The target is a bacterial HxlR family transcriptional regulator: MSTHEKSGCPINLSLELVGDRWTLLIIRDLVFAGKRHFREFLQSDEGISSRTLAERLQTLQDEGILTRSDDPTHGLKTVYRLTEAGIDLLPVLATLGAWGSKHRKADDKLARIAEELTAGGEAALEQMKTALRAEHIV

The starting binder is an antibody Fv, its heavy (H:) and light (L:) chains each numbered sequentially: VH: QVQLVQSGAEVQKPGASVKVSCKASGYTDGLYSINWVRQATGQGLEWMGWMLPKAGLKGYAQKFQGRVTLTRNTSISTAYMELTSLRSEDTAVYYCATRPWYILALGRGFDYWGQGTLVTVSS VL: DIQLTQSPSSLSASVGDSVTITCRASQGISFFLAWYQQRPGKVPEVLIYAADDLQSGVPSRFSGSGSGTDFTLTISSLQPEDVATYYCQKTGQYTSTFGQGTRLEIK

Structure prediction before any mutation:
Amino acid sequence: MSTHEKSGCPINLSLELVGDRWTLLIIRDLVFAGKRHFREFLQSDEGISSRTLAERLQTLQDEGILTRSDDPTHGLKTVYRLTEAGIDLLPVLATLGAWGSKHRKADDKLARIAEELTAGGEAALEQMKTALRAEHIV
Amino acid sequence: QVQLVQSGAEVQKPGASVKVSCKASGYTDGLYSINWVRQATGQGLEWMGWMLPKAGLKGYAQKFQGRVTLTRNTSISTAYMELTSLRSEDTAVYYCATRPWYILALGRGFDYWGQGTLVTVSS
Amino acid sequence: DIQLTQSPSSLSASVGDSVTITCRASQGISFFLAWYQQRPGKVPEVLIYAADDLQSGVPSRFSGSGSGTDFTLTISSLQPEDVATYYCQKTGQYTSTFGQGTRLEIK
Repeated sequence: MSTHEKSGCPINLSLELVGDRWTLLIIRDLVFAGKRHFREFLQSDEGISSRTLAERLQTLQDEGILTRSDDPTHGLKTVYRLTEAGIDLLPVLATLGAWGSKHRKADDKLARIAEELTAGGEAALEQMKTALRAEHIV
Repeated sequence: QVQLVQSGAEVQKPGASVKVSCKASGYTDGLYSINWVRQATGQGLEWMGWMLPKAGLKGYAQKFQGRVTLTRNTSISTAYMELTSLRSEDTAVYYCATRPWYILALGRGFDYWGQGTLVTVSS
Repeated sequence: DIQLTQSPSSLSASVGDSVTITCRASQGISFFLAWYQQRPGKVPEVLIYAADDLQSGVPSRFSGSGSGTDFTLTISSLQPEDVATYYCQKTGQYTSTFGQGTRLEIK
């Protein structure tokens, strides 16, 4: 009988949650694009399928990154919100975007937005987290 | 649809203060900023400051720092702009205007405007 | 604060003409610039955002270009309803400012 223990490395532990193709893009849409509804996430340029999106949203809920509120009159009115743990991914996304802007072939305007996001330092990011808490933490 | 409805015209004397209200309706969700812009008759647009009503975050144009105060009452979805120590050159139409406040909206202008509030400062 | 300077301050042109209005920022503002039309007696309306993106519902004869410090609004095939004052605006997360405006008339 063999047992396999996962690496306790914080980077590995993070990748086990956000290391797929779609999860950080969903968080990006919540944080940077103001998306809150399933149909809005489906409209992202990267073209996530509805099945994959549903699976990722469920995982994010199960892991305490998102909450959902259902409109009992219409399923398309489901609202997804970030938790504190989800909002803490903002600096991760900012740094990842800055890296991508420097080392990948990025859209010019999106690259400059990514640069602007990091230019104000920790104070600017904390102000943005304060705004996100006001919107997302009910 | 988003609508911004402002309080009515004001006449004030020099040295007084004025407080203009802006009631927002039609927002379903999301983060937005309320911005204040004034325009004297026959003159250009002059930005005064911004506020995120939900979070209570705000900032002012340097020209108005110390004379303008932005506040809100979130229970009635209303933002306020107060301008103190009025002078005759403060005679203008005062607008509130909004845009979405998230990172991908940094290039956006103000999509919705209130109808404007005429403030006249005269003796 | 960043200053925006528009040129010209006013212009007169004929229906069908192509006109160009420029906006120069006192320091670099990347693409964080919007253009507005204000018709007489009306509130301002966005024409162009992010320097060159057309606002929904705005005719394609309006176009924007530029980045950094030098920006241009072009109106091709001028129409009678284009009589207005045009403003550029520095956008962004925090502070904003407007250019002084350009008054367009039809001769």

All structures and outcomes here come from computed predictions rather than measurements.

## Round 1

How do H:L52I and H:L104F affect binding strength?

Prediction: Binding strength increases, and this becomes the working design. In CDR-H3, H:F104 keeps the leucine's backbone hydrogen bond to target F32 and its packing against F32, A33 and I113, while also reaching R28. H:I52 loses a marginal contact with target A131. The larger ring plausibly fills the site better, though neither substitution is tested alone.

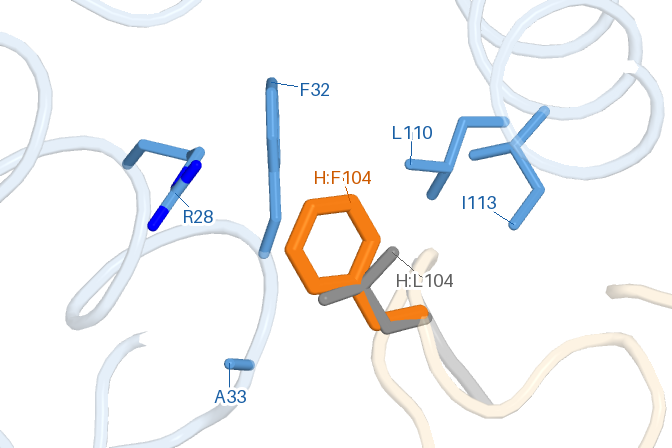
H:L104F beside target R28, F32, A33 and I113, with the old side chain gray, the new one orange and target residues blue. Here and below, any dashes link polar atoms that lie close in one sampled model; the text counts only contacts that most of the models share.

## Round 2

Do H:F104I and L:D53E push affinity up or down?

Prediction: Neither direction, it seems, so the working design stays. H:I104 retains the backbone bond and packing at target F32 and A33 but gives up R28 and I113. L:E53 keeps the negative charge and the salt bridge to target K109.

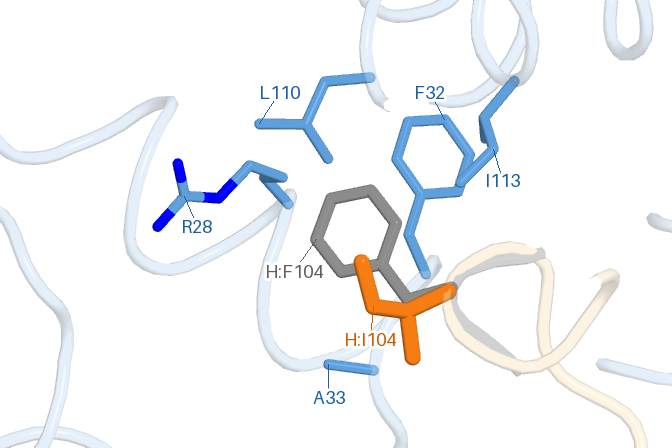
H:F104I near target R28, F32, A33 and I113.

## Round 3

After H:L106F, does the binder attach better?

Prediction: No, about as before, and the leucine stays. H:L106 rests against target E116, whereas phenylalanine finds no steady partner. Elsewhere, H:D29 approaches the like-charged target D71. The E116 contact appears dispensable here.

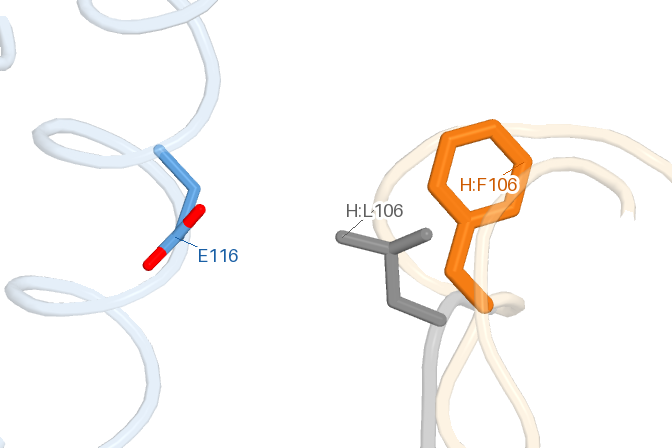
H:L106F with target E116.

## Round 4

What do H:L31I and H:Y102H do to binding strength?

Prediction: Binding strength decreases, and both are dropped. In CDR-H1, H:I31 preserves packing against target A131 and E135. H:H102 still lies against target F32, A33 and G34 and bonds to the F32 backbone, but loses tyrosine's hydrogen bonds to R36 and E135 and its packing on E135. H:D29 also nears target D71. Histidine's shorter reach is a likely cause.

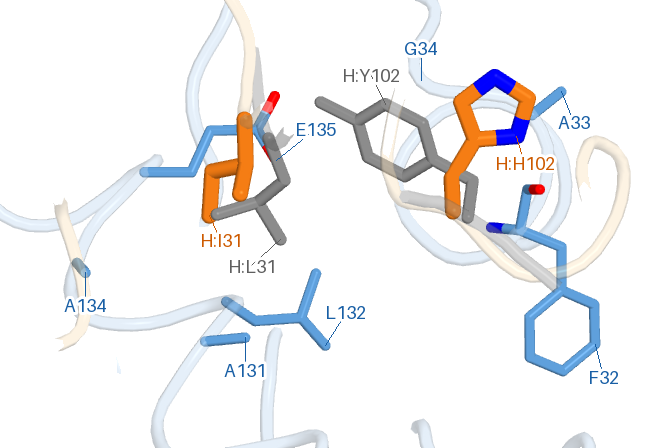
H:Y102H and H:L31I with target F32, A33, G34, A131 and E135.

## Round 5

Which way do H:W101R and L:Q93N move affinity?

Prediction: Down, by a large margin, so neither is kept. H:W101 packs against target A131, while arginine only grazes A33 and G34. L:N93 loses a faint contact with target M128. Although H:L57 gains target T130, H:Y102 loses G34, H:I103 loses L117, and H:D29 loses its salt bridge to R81. Putting a charge in place of a broad ring may unsettle CDR-H3.

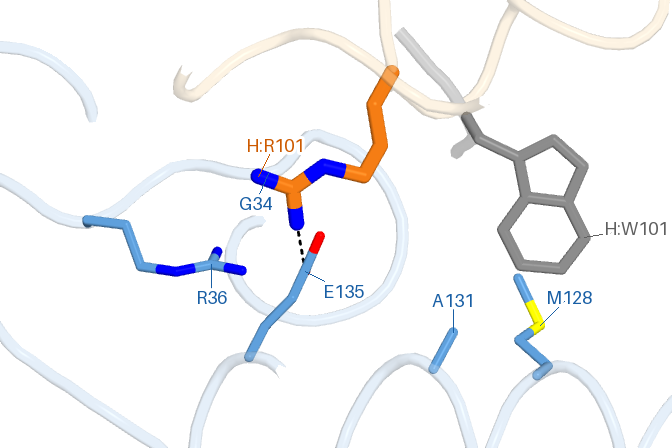
H:W101R with target G34, R36, M128, A131 and E135.

## Round 6

Does H:L31F make the binder attach better?

Prediction: No, about as before, so H:L31 remains. The ring keeps target E135 and trades A131 for G34 and R36. H:L57 and H:W101 gain packing, but the salt bridge from H:D29 to target R81 and the hydrogen bond from L:Y94 to target Q127 disappear. These gains and losses may cancel.

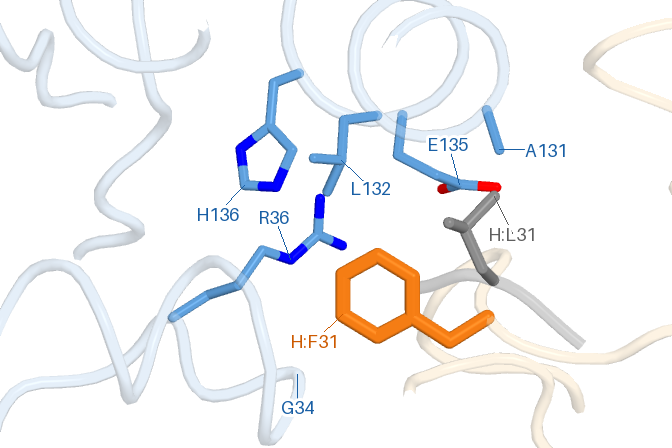
H:L31F among target G34, R36, A131 and E135.

## Round 7

What is the impact of H:Y102S and H:F104Y on binding strength?

Prediction: Binding strength decreases, and the working design is unchanged. H:S102 merely brushes target F32, giving up tyrosine's broad packing and hydrogen bonds. H:Y104 contacts target F32, A33 and L110 but loses R28, I113 and the backbone bond. The H:D29 bridge to target R81 also goes. Either substitution could be responsible.

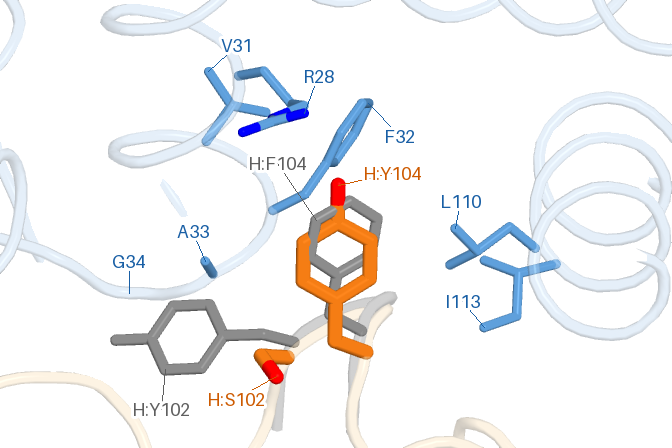
H:F104Y and H:Y102S with target R28, F32, A33, G34, L110 and I113.

## Round 8

Do H:G30E and L:D52P raise or lower affinity?

Prediction: They lower it sharply and are discarded. H:E30 swaps a glancing contact with target E135 for one with R36. In CDR-L2, L:P52 cannot form aspartate's salt bridge to target K109. H:I103 gains target M128, but the lost charge pair, or the backbone restriction from removing glycine and adding proline, probably outweighs that.

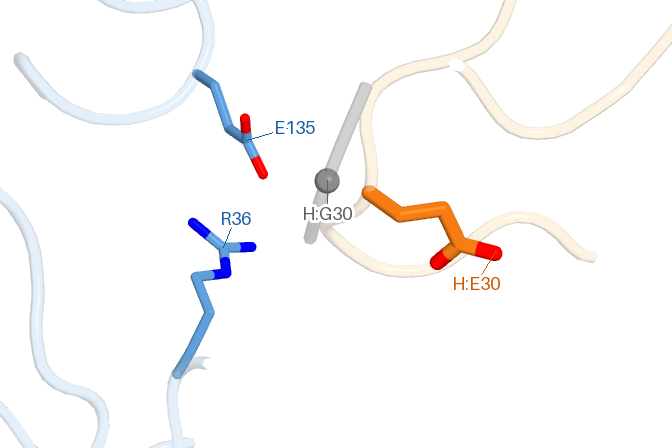
H:G30E near target R36 and E135.

## Round 9

With H:L31D and L:F31R, does the binder hold the target better?

Prediction: No, it attaches far less well, and neither is kept. Beforehand, H:L31 packs against target A131 and E135, and L:F31 against target K109, R112 and I113. The variant cannot be placed reliably, so its contacts are unknown. Repulsion is a reasonable guess, since each new charge would face its own kind.

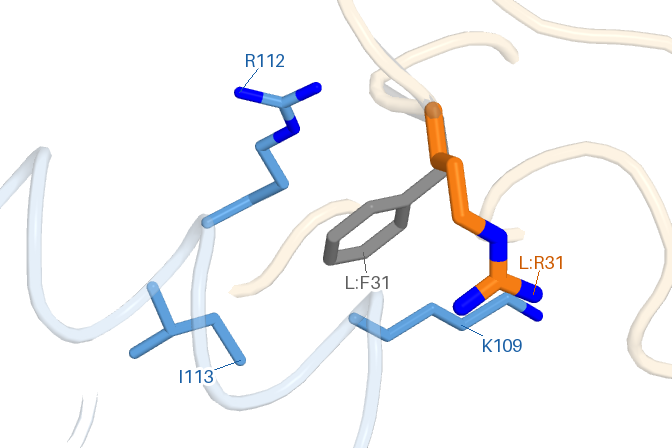
L:F31R, with the variant laid onto the earlier pose, beside target K109, R112 and I113.

## Round 10

How does H:A105D change binding strength?

Prediction: Binding strength increases, and H:D105 joins the working design. Neither alanine nor aspartate at this CDR-H3 position touches the target consistently, so the contacts do not explain the gain.

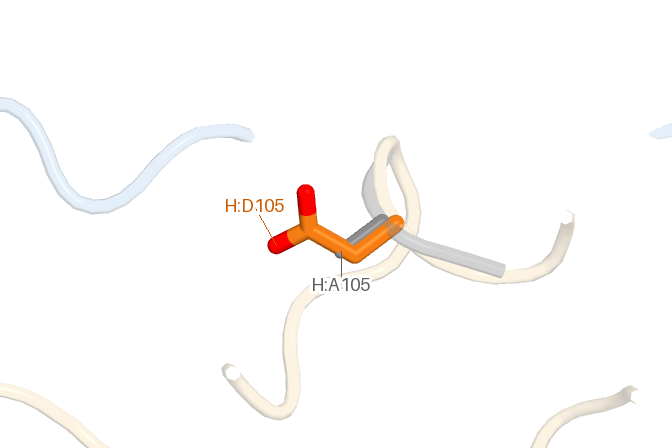
H:A105D, with no target residue close enough to draw.

## Round 11

Do H:F104I and H:L106Y send affinity up or down?

Prediction: Far down, so both are dropped. H:I104 packs against target F32, I113 and L117, losing R28, A33 and the backbone bond. H:Y106 leaves target E116 for I113 and bonds to the F32 backbone. H:I103 gains target L90 and L132, while H:Y102 loses its F32 packing and E135 bond, and H:D29 its R81 bridge. The loop appears to sit differently. Since H:F104I is tolerated in round 2, the tyrosine or the combination is the likelier cause.

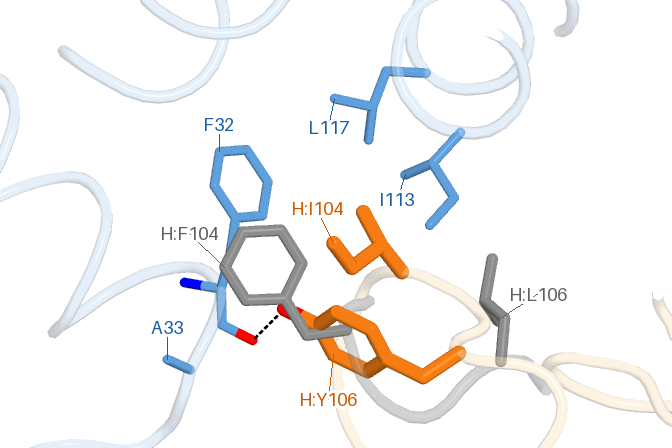
H:F104I and H:L106Y, with the old binder laid onto the new pose, near target F32, A33, I113 and L117.

## Round 12

Is attachment better after H:T28V and L:Y94Q?

Prediction: No, about as before, and the working design stays. H:V28 loses only slight contacts with target T73 and H74. In CDR-L3, glutamine's amide takes over tyrosine's hydrogen bond to target Q127. The H:D29 bridge to target R81 is lost at little apparent cost.

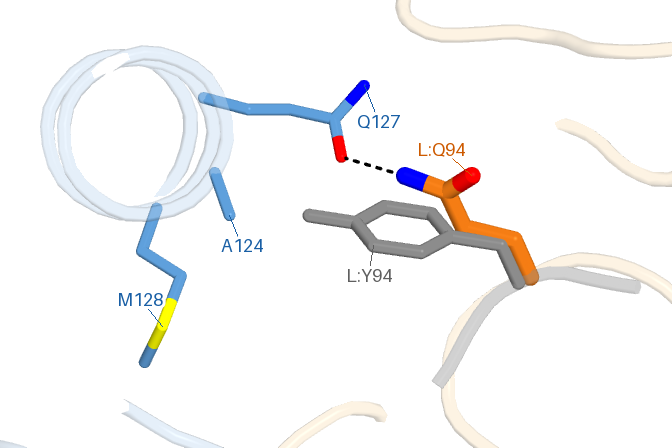
L:Y94Q with target A124, Q127 and M128.

## Round 13

What effect does H:G107I have on binding strength?

Prediction: Binding strength decreases, so glycine stays. H:G107 has no steady contact, while isoleucine reaches target I113. H:K54 also gains a salt bridge to target E135, and H:L57 gains packing. However, H:W101 loses target A131, and H:Y102 loses its hold on E135. Glycine may permit a loop shape that seats these rings.

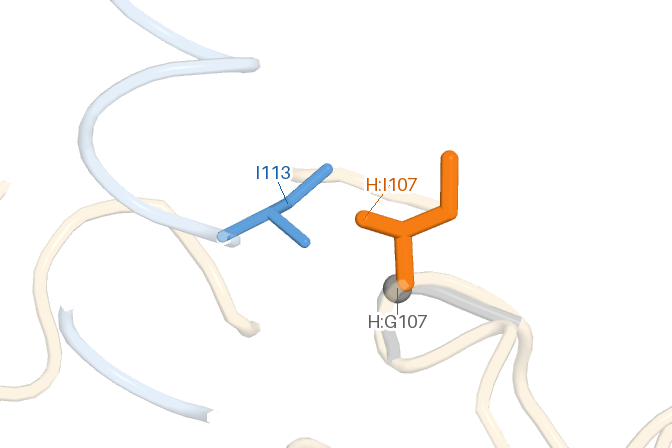
H:G107I beside target I113.

## Round 14

Does H:I103L shift affinity up or down?

Prediction: Neither, it seems, so the working design is unchanged. Both isomers make a backbone hydrogen bond with target F32 and pack against F32 and L117. Leucine exchanges target M128 for I113, apparently an even hydrophobic trade.

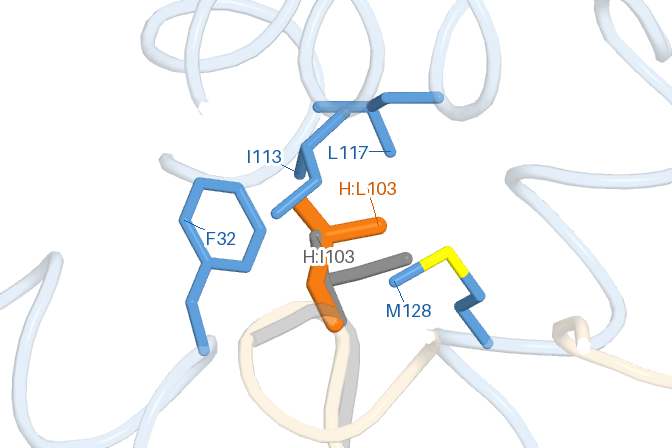
H:I103L among target F32, I113, L117 and M128.

## Round 15

Do H:D29E and H:K54L help the binder attach?

Prediction: No, it attaches about as before, and neither is adopted. H:E29 loses aspartate's salt bridges to target R36 and R81 and its backbone bond to R36, and sits near the acidic D71. In CDR-H2, H:L54 keeps target A134 and adds packing on E135, which may compensate.

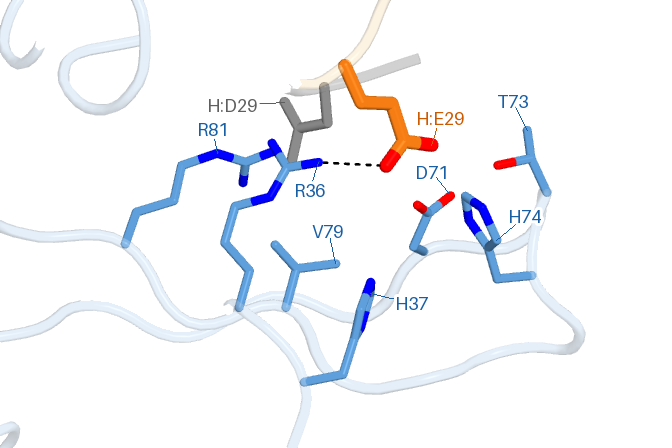
H:D29E with target R36, D71 and R81.

## Round 16

How does binding strength respond to H:I103L and H:L106I?

Prediction: Binding strength increases, and both enter the working design. H:L103 again trades target M128 for I113, while H:I106 keeps E116 and adds I113. H:W101 picks up target M128 and H:L57 gains T130 and A131, though L:Y94 loses its bond to Q127. Because H:I103L alone changes little, the gain probably comes from H:L106I or from the pair packing around target I113 together.

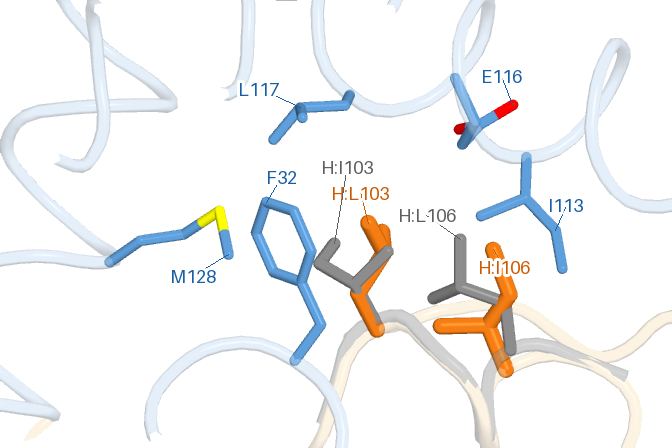
H:I103L and H:L106I with target F32, I113, E116, L117 and M128.

## What the target wants

The best design carries H:L52I, H:I103L, H:L104F, H:A105D and H:L106I. It is predicted to bind far better than the start, with a confidently modelled interface: VH: QVQLVQSGAEVQKPGASVKVSCKASGYTDGLYSINWVRQATGQGLEWMGWMIPKAGLKGYAQKFQGRVTLTRNTSISTAYMELTSLRSEDTAVYYCATRPWYLFDIGRGFDYWGQGTLVTVSS VL: DIQLTQSPSSLSASVGDSVTITCRASQGISFFLAWYQQRPGKVPEVLIYAADDLQSGVPSRFSGSGSGTDFTLTISSLQPEDVATYYCQKTGQYTSTFGQGTRLEIK

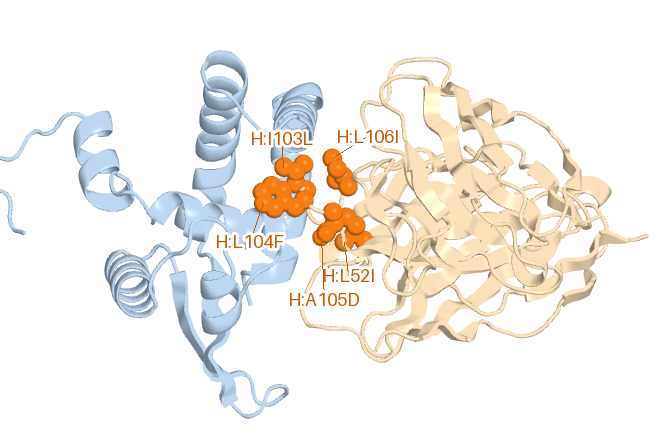
The final complex, with the target pale blue, the binder pale orange and side chains that differ from the start as orange spheres.

The predictions favor a largely hydrophobic CDR-H3 gathered around target F32. H:W101 supplies a broad ring for target M128, A131 and L132, and H:Y102 covers target F32 to G34 while hydrogen bonding to E135. Aliphatic H:L103 and aromatic H:F104 both bond to the backbone of target F32, and branched H:I106 meets I113 and E116. Aspartate is preferred at H:105, for no visible reason, and glycine at H:107.

Around that core, they favor nonpolar side chains at H:31 and L:31, and acidic ones at L:52 and L:53 facing target K109. H:28, H:29, H:54 and L:94 appear more tolerant.

They disfavor bulk at H:107. Judging from paired substitutions, where blame is uncertain, they also argue against arginine at H:101, shorter side chains at H:102, tyrosine at H:104 or H:106, glutamate at H:30 with proline at L:52, and charges at H:31 and L:31 that match the nearby target surface.